# Fitting a nanobody to a tryptophan ringed by charges

An exposed tryptophan surrounded by charged side chains poses a mixed problem. A binder has to cover a greasy ring while finding partners for nearby groups that would otherwise be content in water. The site in this study, on a DUF2513 domain-containing protein from Bacillales, was a surface of that kind. All structures and binding effects described here were computed, not measured.

Target sequence: MKLNHEVVRNVLLTVEEHIGDRQKVDVNDLAKFPLLEKYEIQDIKYTVRKLKEARFLNVLITGTKDMEWIEIESLTYQGHEFLDNIRESGIWSETKGLASKVGSASLTILSEVAASIVKAKLGLS

Starting nanobody: QLQLVESGGGLVQAGGSMRLSCAASRNIIHGSMGWHRQAPGKQRELVAKITRTETELADSVKGRFTISRDNTKNTVYLQMNSLKVEDTAVYYCAAKSSRYSYFYWGQGTQVTVSS

Structure prediction before any mutation:
Amino acid sequence: MKLNHEVVRNVLLTVEEHIGDRQKVDVNDLAKFPLLEKYEIQDIKYTVRKLKEARFLNVLITGTKDMEWIEIESLTYQGHEFLDNIRESGIWSETKGLASKVGSASLTILSEVAASIVKAKLGLS
Amino acid sequence: QLQLVESGGGLVQAGGSMRLSCAASRNIIHGSMGWHRQAPGKQRELVAKITRTETELADSVKGRFTISRDNTKNTVYLQMNSLKVEDTAVYYCAAKSSRYSYFYWGQGTQVTVSS
Repeated sequence: MKLNHEVVRNVLLTVEEHIGDRQKVDVNDLAKFPLLEKYEIQDIKYTVRKLKEARFLNVLITGTKDMEWIEIESLTYQGHEFLDNIRESGIWSETKGLASKVGSASLTILSEVAASIVKAKLGLS
Repeated sequence: QLQLVESGGGLVQAGGSMRLSCAASRNIIHGSMGWHRQAPGKQRELVAKITRTETELADSVKGRFTISRDNTKNTVYLQMNSLKVEDTAVYYCAAKSSRYSYFYWGQGTQVTVSS
């Protein structure tokens, strides 16, 4: 499956807005929030798993390959930093554009590019 | 402390139906609950879960099993239809803690499907 970058951003936004301190949300419930309801559950599950692997999202996964419990807890510190850099739609669009030019779908590249754009706009580069 | 008590298991003929119940000792509306099963020599597997807004069923039981909840009784049900010999297992009710990563488990109820 390909990683959908819009689902990446929308998962991070949804977790920030809707998952409170010390709460967990099942992935099937997460998928019903407005920013995610238009995507297939398979894409949301894949994205959540990749965000966990990249250490942007705290996720509990248990079960067998036929069926798993997938529960989303919170953004990590790195997840908050990434989201803060891509929250503004102009920066996000620019980030995706630059990542596309190098043919990369990497969450690491997206995060580094977004941070660089933010630094340049602040005069820190 | 949350306690879970399963009931409704027993012997049933292949093609038959059976309904399992799981009574919780306190309100479970904000948590997720599920049914796991363990056949002899196999790993315990999740077959059905019910969350705050959704239900999910394992592919092996889709179209045959349904899961439902009665919040006024703090009870979750597993309706099992078109039962197969392969469904023979101990069925365990489980609840996920909203705070911690561990499960609360019932003691299990035996379901035996005869040909």

Numbering runs sequentially along each chain and follows no antibody scheme. In the starting model, the nanobody gathered around target W69 and M67. Its CDR2 loop met target D26, N28 and D29, while CDR3 reached target K24, L60 and E71. Each variant was compared with the baseline, the best design up to that point.

## T53D and R99G

This pair was predicted to be very harmful and was dropped. Binder T53 had hydrogen-bonded to target D29 through both backbone and side chain, whereas binder R99 only grazed the target. The variant had no reliable modelled pose. Replacing a hydroxyl with a negative charge beside target D29 was a plausible cause, although glycine could also have loosened CDR3.

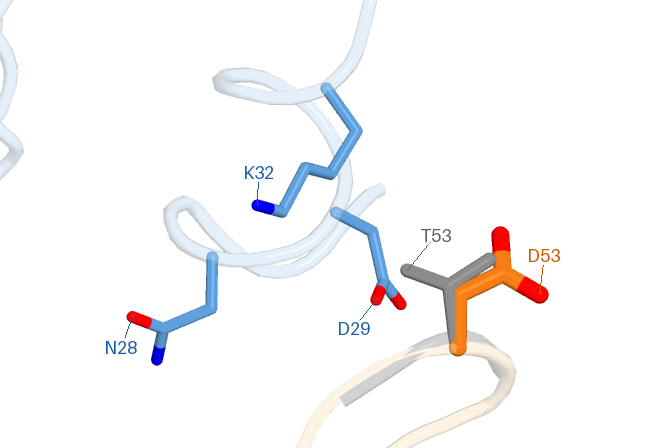
Binder T53D near target N28, D29 and K32, with the old side chain in gray, the new one in orange and target residues in blue. The close-ups each come from a single predicted structure, whose polar contacts are dashed; some don't hold up in repeat predictions, and the text doesn't count them.

## S32G and G34L

With these changes, the nanobody was predicted to bind far worse, so the starting design stayed. Binder S32 had rested against target W69, and binder G34 had just reached the same ring. No convincing complex emerged. Leucine may have needed room that glycine, with no side chain, had left for the tryptophan.

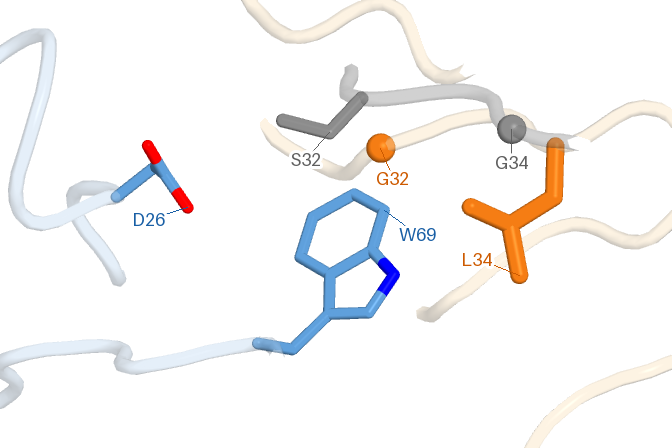
Binder S32G and G34L beside target D26 and W69.

## S97Y and F103Y

Two new tyrosines in CDR3 were predicted to do substantial harm, and neither was kept. The backbone of binder S97 had hydrogen-bonded to target K24, while binder F103 lay against target W69. The variant could not be placed with confidence. Extra bulk at 97 or an awkwardly buried hydroxyl at 103 might have been responsible.

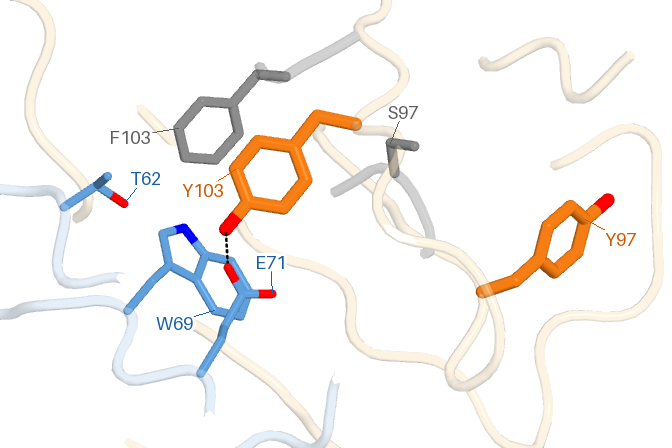
Binder F103Y and S97Y with target T62, W69 and E71.

## E54A and S98N

This variant was predicted to bind better, and it became the baseline. Binder E54 had touched target N28 and formed a salt bridge with target K32, both of which alanine hardly reached. Binder S98 had only skimmed the target, but N98 made a backbone-to-backbone hydrogen bond with target K24. Nearby, binder S101 lost its contact with target L60.

Exposed salt bridges often contribute little, because both charges must shed water to pair, which may be why this one was expendable. The comparison did not show which change supplied the gain.

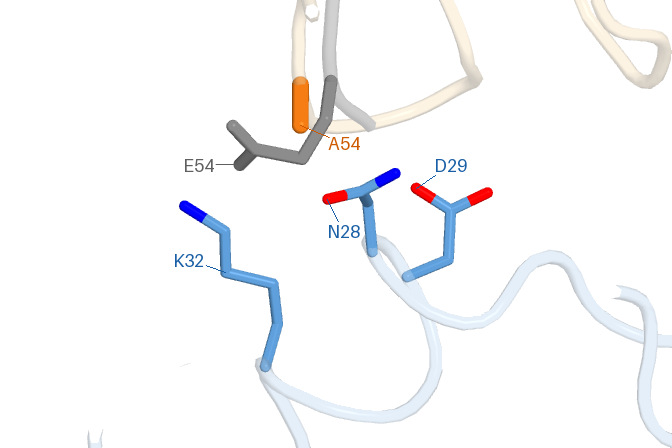
Binder E54A near target N28, D29 and K32.

## K96R and S101D

Together, these changes were predicted to be helpful, and both were carried forward. Binder K96 had lain against target W69 and formed a salt bridge with target E71. Arginine kept those interactions, reached target L60 and hydrogen-bonded to target T62. Its broad, flat guanidinium group may have suited a spot where aromatic, polar and acidic groups met. Binder D101 also settled against target L60, which serine had only brushed, so the credit could not be assigned.

There were possible costs. Binder R96 sat near the positive target K24, and binder D101 near the negative target E73. Binder H36 lost its hydrogen bond to target W69, and binder L46 and K49 lost some packing.

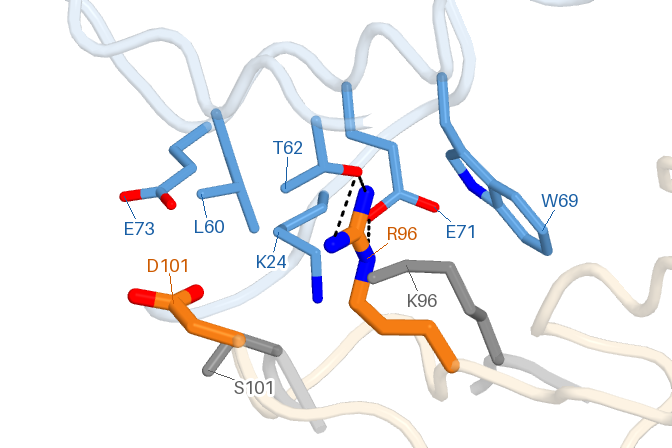
Binder K96R and S101D among target K24, L60, T62, W69, E71 and E73.

## T51S and Y102E

The prediction for this pair was harmless, with no gain to justify a new baseline. Like threonine, binder S51 touched target D26 and hydrogen-bonded to target D29, suggesting that the hydroxyl mattered more than the methyl group. Binder position 102 made no lasting contact as either tyrosine or glutamate.

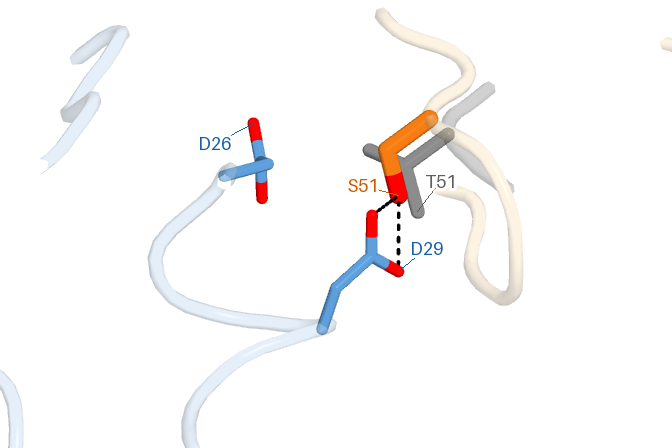
Binder T51S next to target D26 and D29.

## L57Y and Y100S

Predicted binding stayed about the same, and the baseline held. Binder residue 57 only grazed target M67, whether leucine or tyrosine. Binder Y100 had hydrogen-bonded to target K24 through its backbone, and serine did likewise, which probably explained why the ring could be spared.

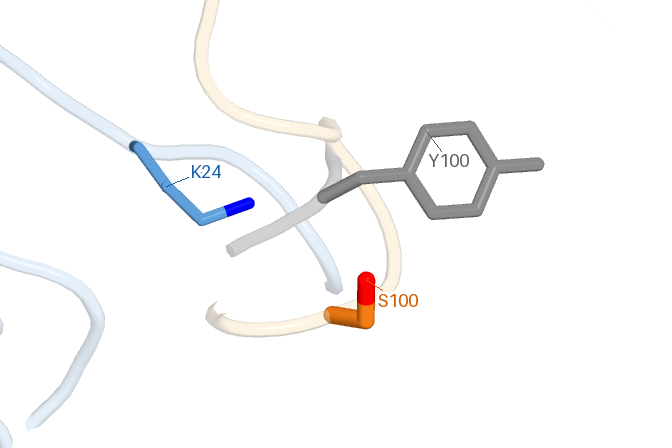
Binder Y100S beside target K24.

## S32Y and D101I

These changes were predicted to be strongly harmful and were discarded. Binder S32 had simply rested on target W69. Tyrosine spread across target V25, D26, W69 and E71 and hydrogen-bonded to the backbone of target K24 and D26. Binder I101 still touched target L60 and removed the like-charge pairing with target E73.

Those contacts looked attractive and did not explain the result. One clue was that binder R96 lost its packing on target L60 and W69, so the larger residues may have disturbed the existing fit.

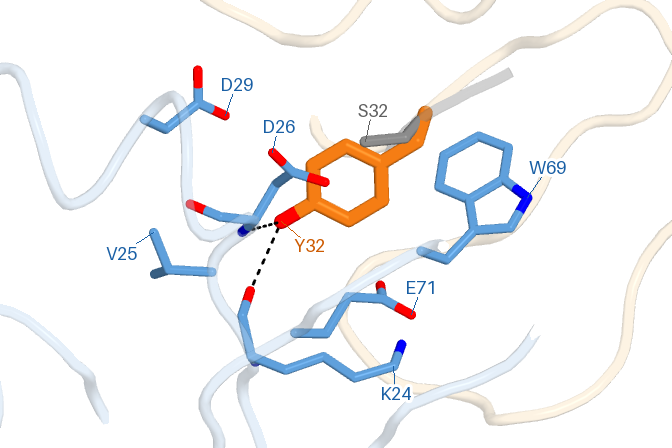
Binder S32Y with target K24, V25, D26, D29, W69 and E71.

## K49W and S97V

Far worse binding was predicted here, leaving the baseline in place. Binder K49 had done double duty, pairing its charge with target D26 while lying against target W69. Binder S97 had offered its backbone to target K24. No dependable pose was found, but tryptophan could not have supplied the salt bridge, and branched valine might have distorted CDR3.

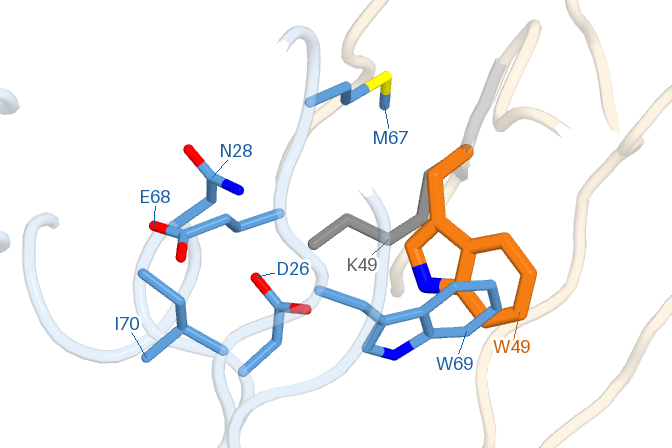
Binder K49W, laid onto the earlier design's pose, with target D26, N28, M67, E68, W69 and I70.

## T53I and F103Q

This combination was predicted to bind much worse and was set aside. Binder I53 kept a backbone hydrogen bond to target D29, but lost threonine's side-chain bond to it and the backbone bond to target K32. Binder Q103 gave up phenylalanine's contact with target W69, and binder S97 and Y100 no longer bonded to target K24. Either mismatch could have hurt: a greasy group facing an acid, or a polar group replacing a ring's packing partner.

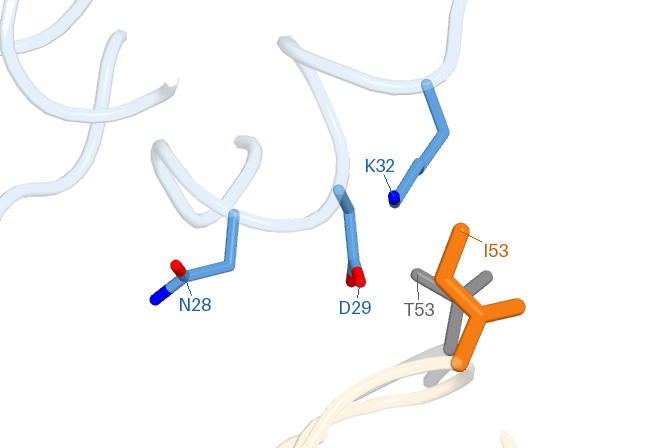
Binder T53I near target N28, D29 and K32.

## T51N and R96L

Severe harm was predicted for this pair, which was not adopted. Binder T51 had hydrogen-bonded to target D29, and binder R96 had linked target L60, T62, W69 and E71. Without a trustworthy pose, the new contacts were unknown. Leucine's inability to replace arginine's salt bridge and hydrogen bond was a likely factor, though asparagine at 51 may also have fitted poorly.

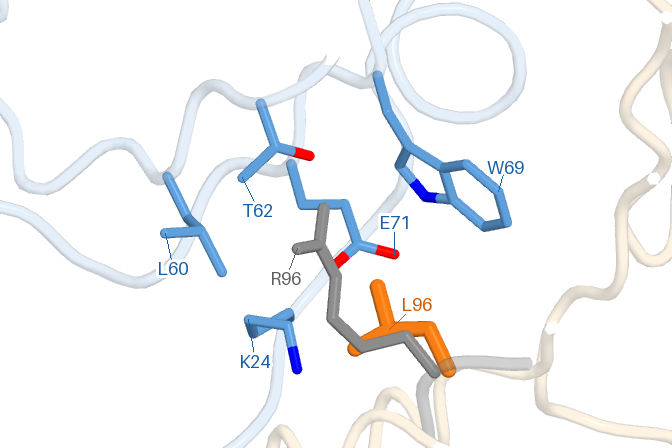
Binder R96L, superimposed on the earlier design's pose, with target K24, L60, T62, W69 and E71.

## R52N and A58Y

The variant was predicted to bind far worse than the baseline, which stayed. Binder N52 preserved the backbone hydrogen bond to target D29. Binder A58 had touched target M67, and tyrosine added packing and a hydrogen bond with target D66. Elsewhere, binder R96 gained packing on target E71 but lost its bond to target T62. The bulky ring may have shifted the nanobody, although the contacts did not account for so large a drop.

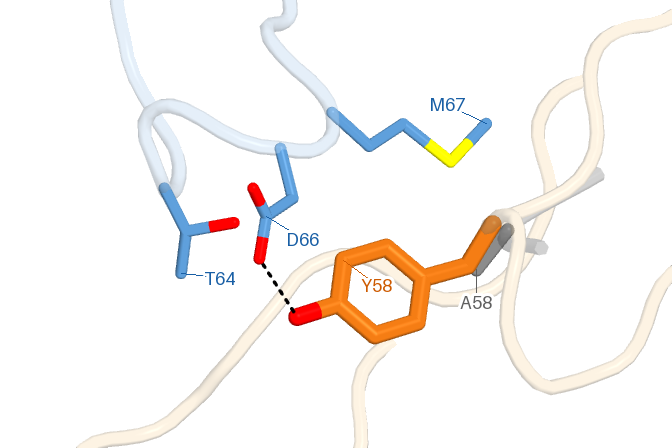
Binder A58Y beside target T64, D66 and M67.

## R99D and F103L

These changes were predicted to be harmless, though they were not carried forward. Binder residue 99 remained at the fringe, near target K24, even with its charge reversed. Binder L103 lay against target W69 as phenylalanine had. Alongside the tyrosine and glutamine variants, this suggested that position 103 needed a nonpolar side chain more than an aromatic one.

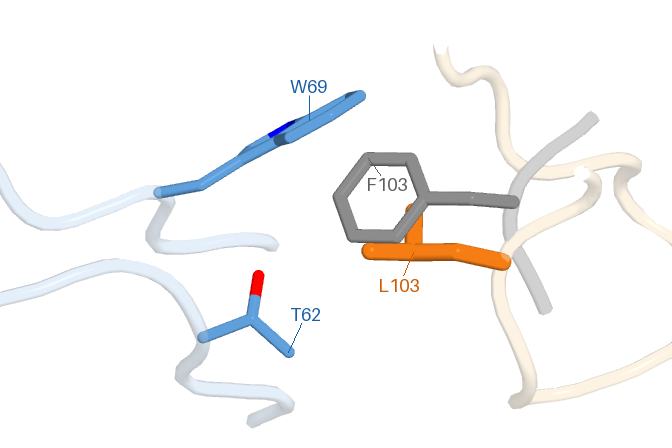
Binder F103L with target T62 and W69.

## N98S and R99L

The nanobody was predicted to bind about as well as before, so the baseline was retained. Binder L99, like arginine, scarcely met the target. Binder S98 still hydrogen-bonded to target K24 through its own backbone, though no longer backbone to backbone. That serine could return without evident cost hinted that asparagine was not essential to the earlier gain.

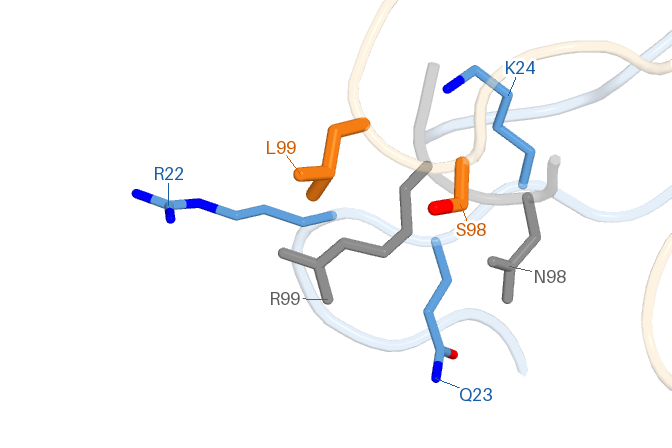
Binder N98S and R99L near target R22, Q23 and K24.

## S32K and G34W

Enlarging both CDR1 residues was predicted to be highly harmful, and the variant was dropped. Binder S32 and G34 had sat next to target W69, and their replacements yielded no credible pose. Crowding around the target's ring was a reasonable inference, consistent with the variants carrying S32Y and G34L.

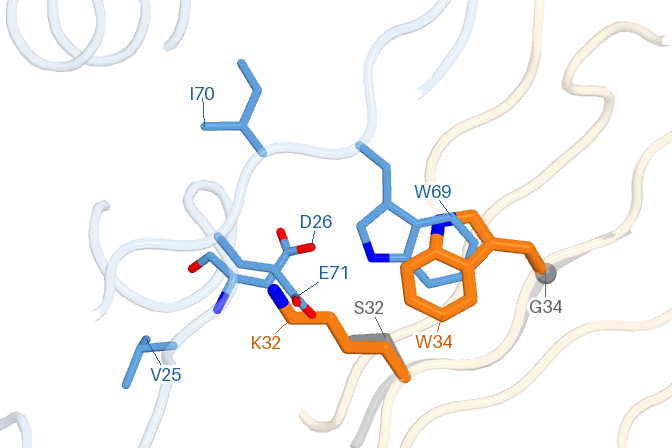
Binder S32K and G34W, laid onto the earlier design's pose, with target V25, D26, W69, I70 and E71.

## K49P and R99K

Much worse binding was predicted, and neither change was kept. The complex could not be modelled with confidence. Binder position 99 had already tolerated aspartate and leucine, so suspicion fell on K49P. Like tryptophan, proline removed the charge that paired with target D26, and it could also have disrupted the binder's strand.

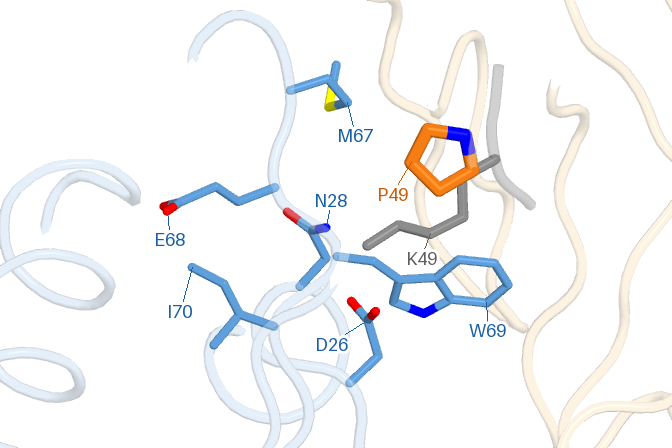
Binder K49P among target D26, N28, M67, E68, W69 and I70.

## L57F and A58Y

These neighbouring aromatics were predicted to be very harmful, so the baseline stood. Binder F57 only brushed target M67, as leucine had. Binder Y58 again extended alanine's contact with target M67 to include target D66, while binder R96 lost its packing on target L60 and W69. A58Y was never tested alone, but its presence in two poor variants made it the likelier cause.

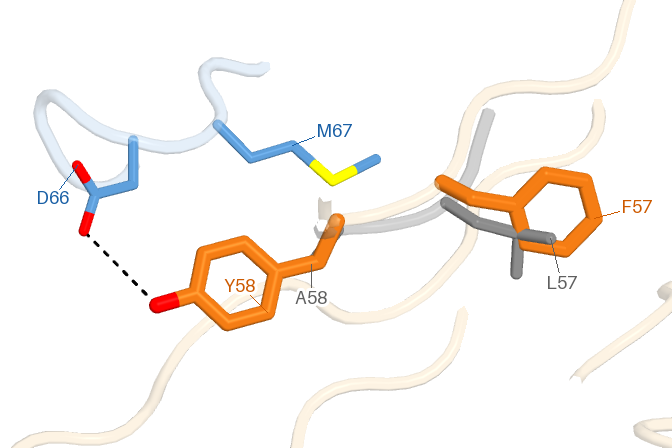
Binder A58Y and L57F beside target D66 and M67.

## G34K and N98S

This pair was predicted to bind far worse and was rejected. Binder G34 had bordered target W69, and binder N98 had bonded to the backbone of target K24. No reliable pose showed what replaced them. Since N98S had been harmless alongside R99L, the lysine was the main suspect, probably for lack of room.

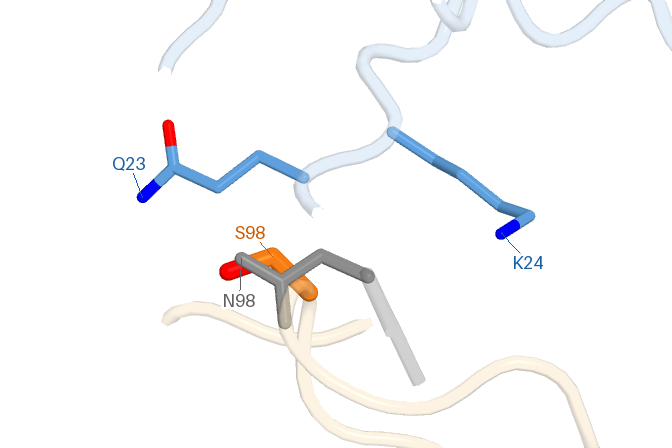
Binder N98S near target Q23 and K24.

## The final design

The best design carried E54A, K96R, S98N and S101D. It was predicted to bind far better than the starting nanobody, with moderate confidence in the modelled interface.

Final sequence: QLQLVESGGGLVQAGGSMRLSCAASRNIIHGSMGWHRQAPGKQRELVAKITRTATELADSVKGRFTISRDNTKNTVYLQMNSLKVEDTAVYYCAARSNRYDYFYWGQGTQVTVSS

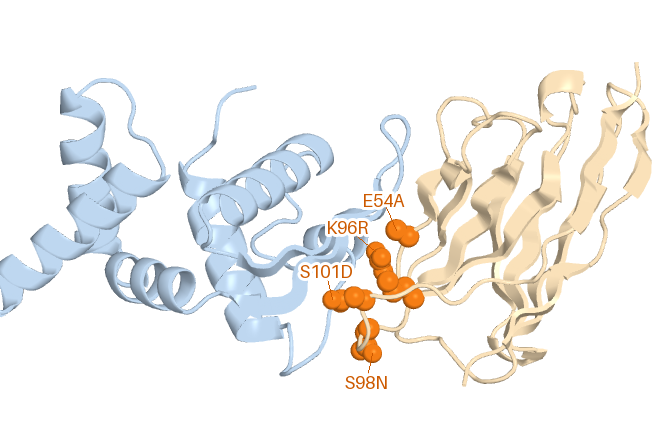
The whole final complex, with the target in pale blue, the binder in pale orange and side chains that differ from the start as orange spheres.

## What this target wants from a binder

Because changes came in pairs, the preferences of single positions remained inferences. Around target W69, the predictions favored a close, uncrowded fit: serine at binder 32, glycine at 34 and a nonpolar phenylalanine or leucine at 103, supported by binder H36 and L46. They also favored long, positive side chains that could touch the ring while reaching an acid, with binder K49 pairing with target D26 and binder R96 with target E71.

Facing target D29, small hydroxyl-bearing residues were favored, namely threonine or serine at binder 51 and threonine at 53. Binder E56 paired with target K45 but was never varied. Binder 97, 98 and 100 held target K24 through their backbones, with serine favored at 97. Binder positions 57, 98, 99, 100 and 102 each tolerated some substitution.

The predictions argued against adding bulk at binder 32, 34, 58 or 97, removing the positive charge at 49 or 96, losing the hydroxyl at 53, or making 103 polar. They favored preserving the fit around the target's tryptophan and its neighbouring acids over simply adding contacts.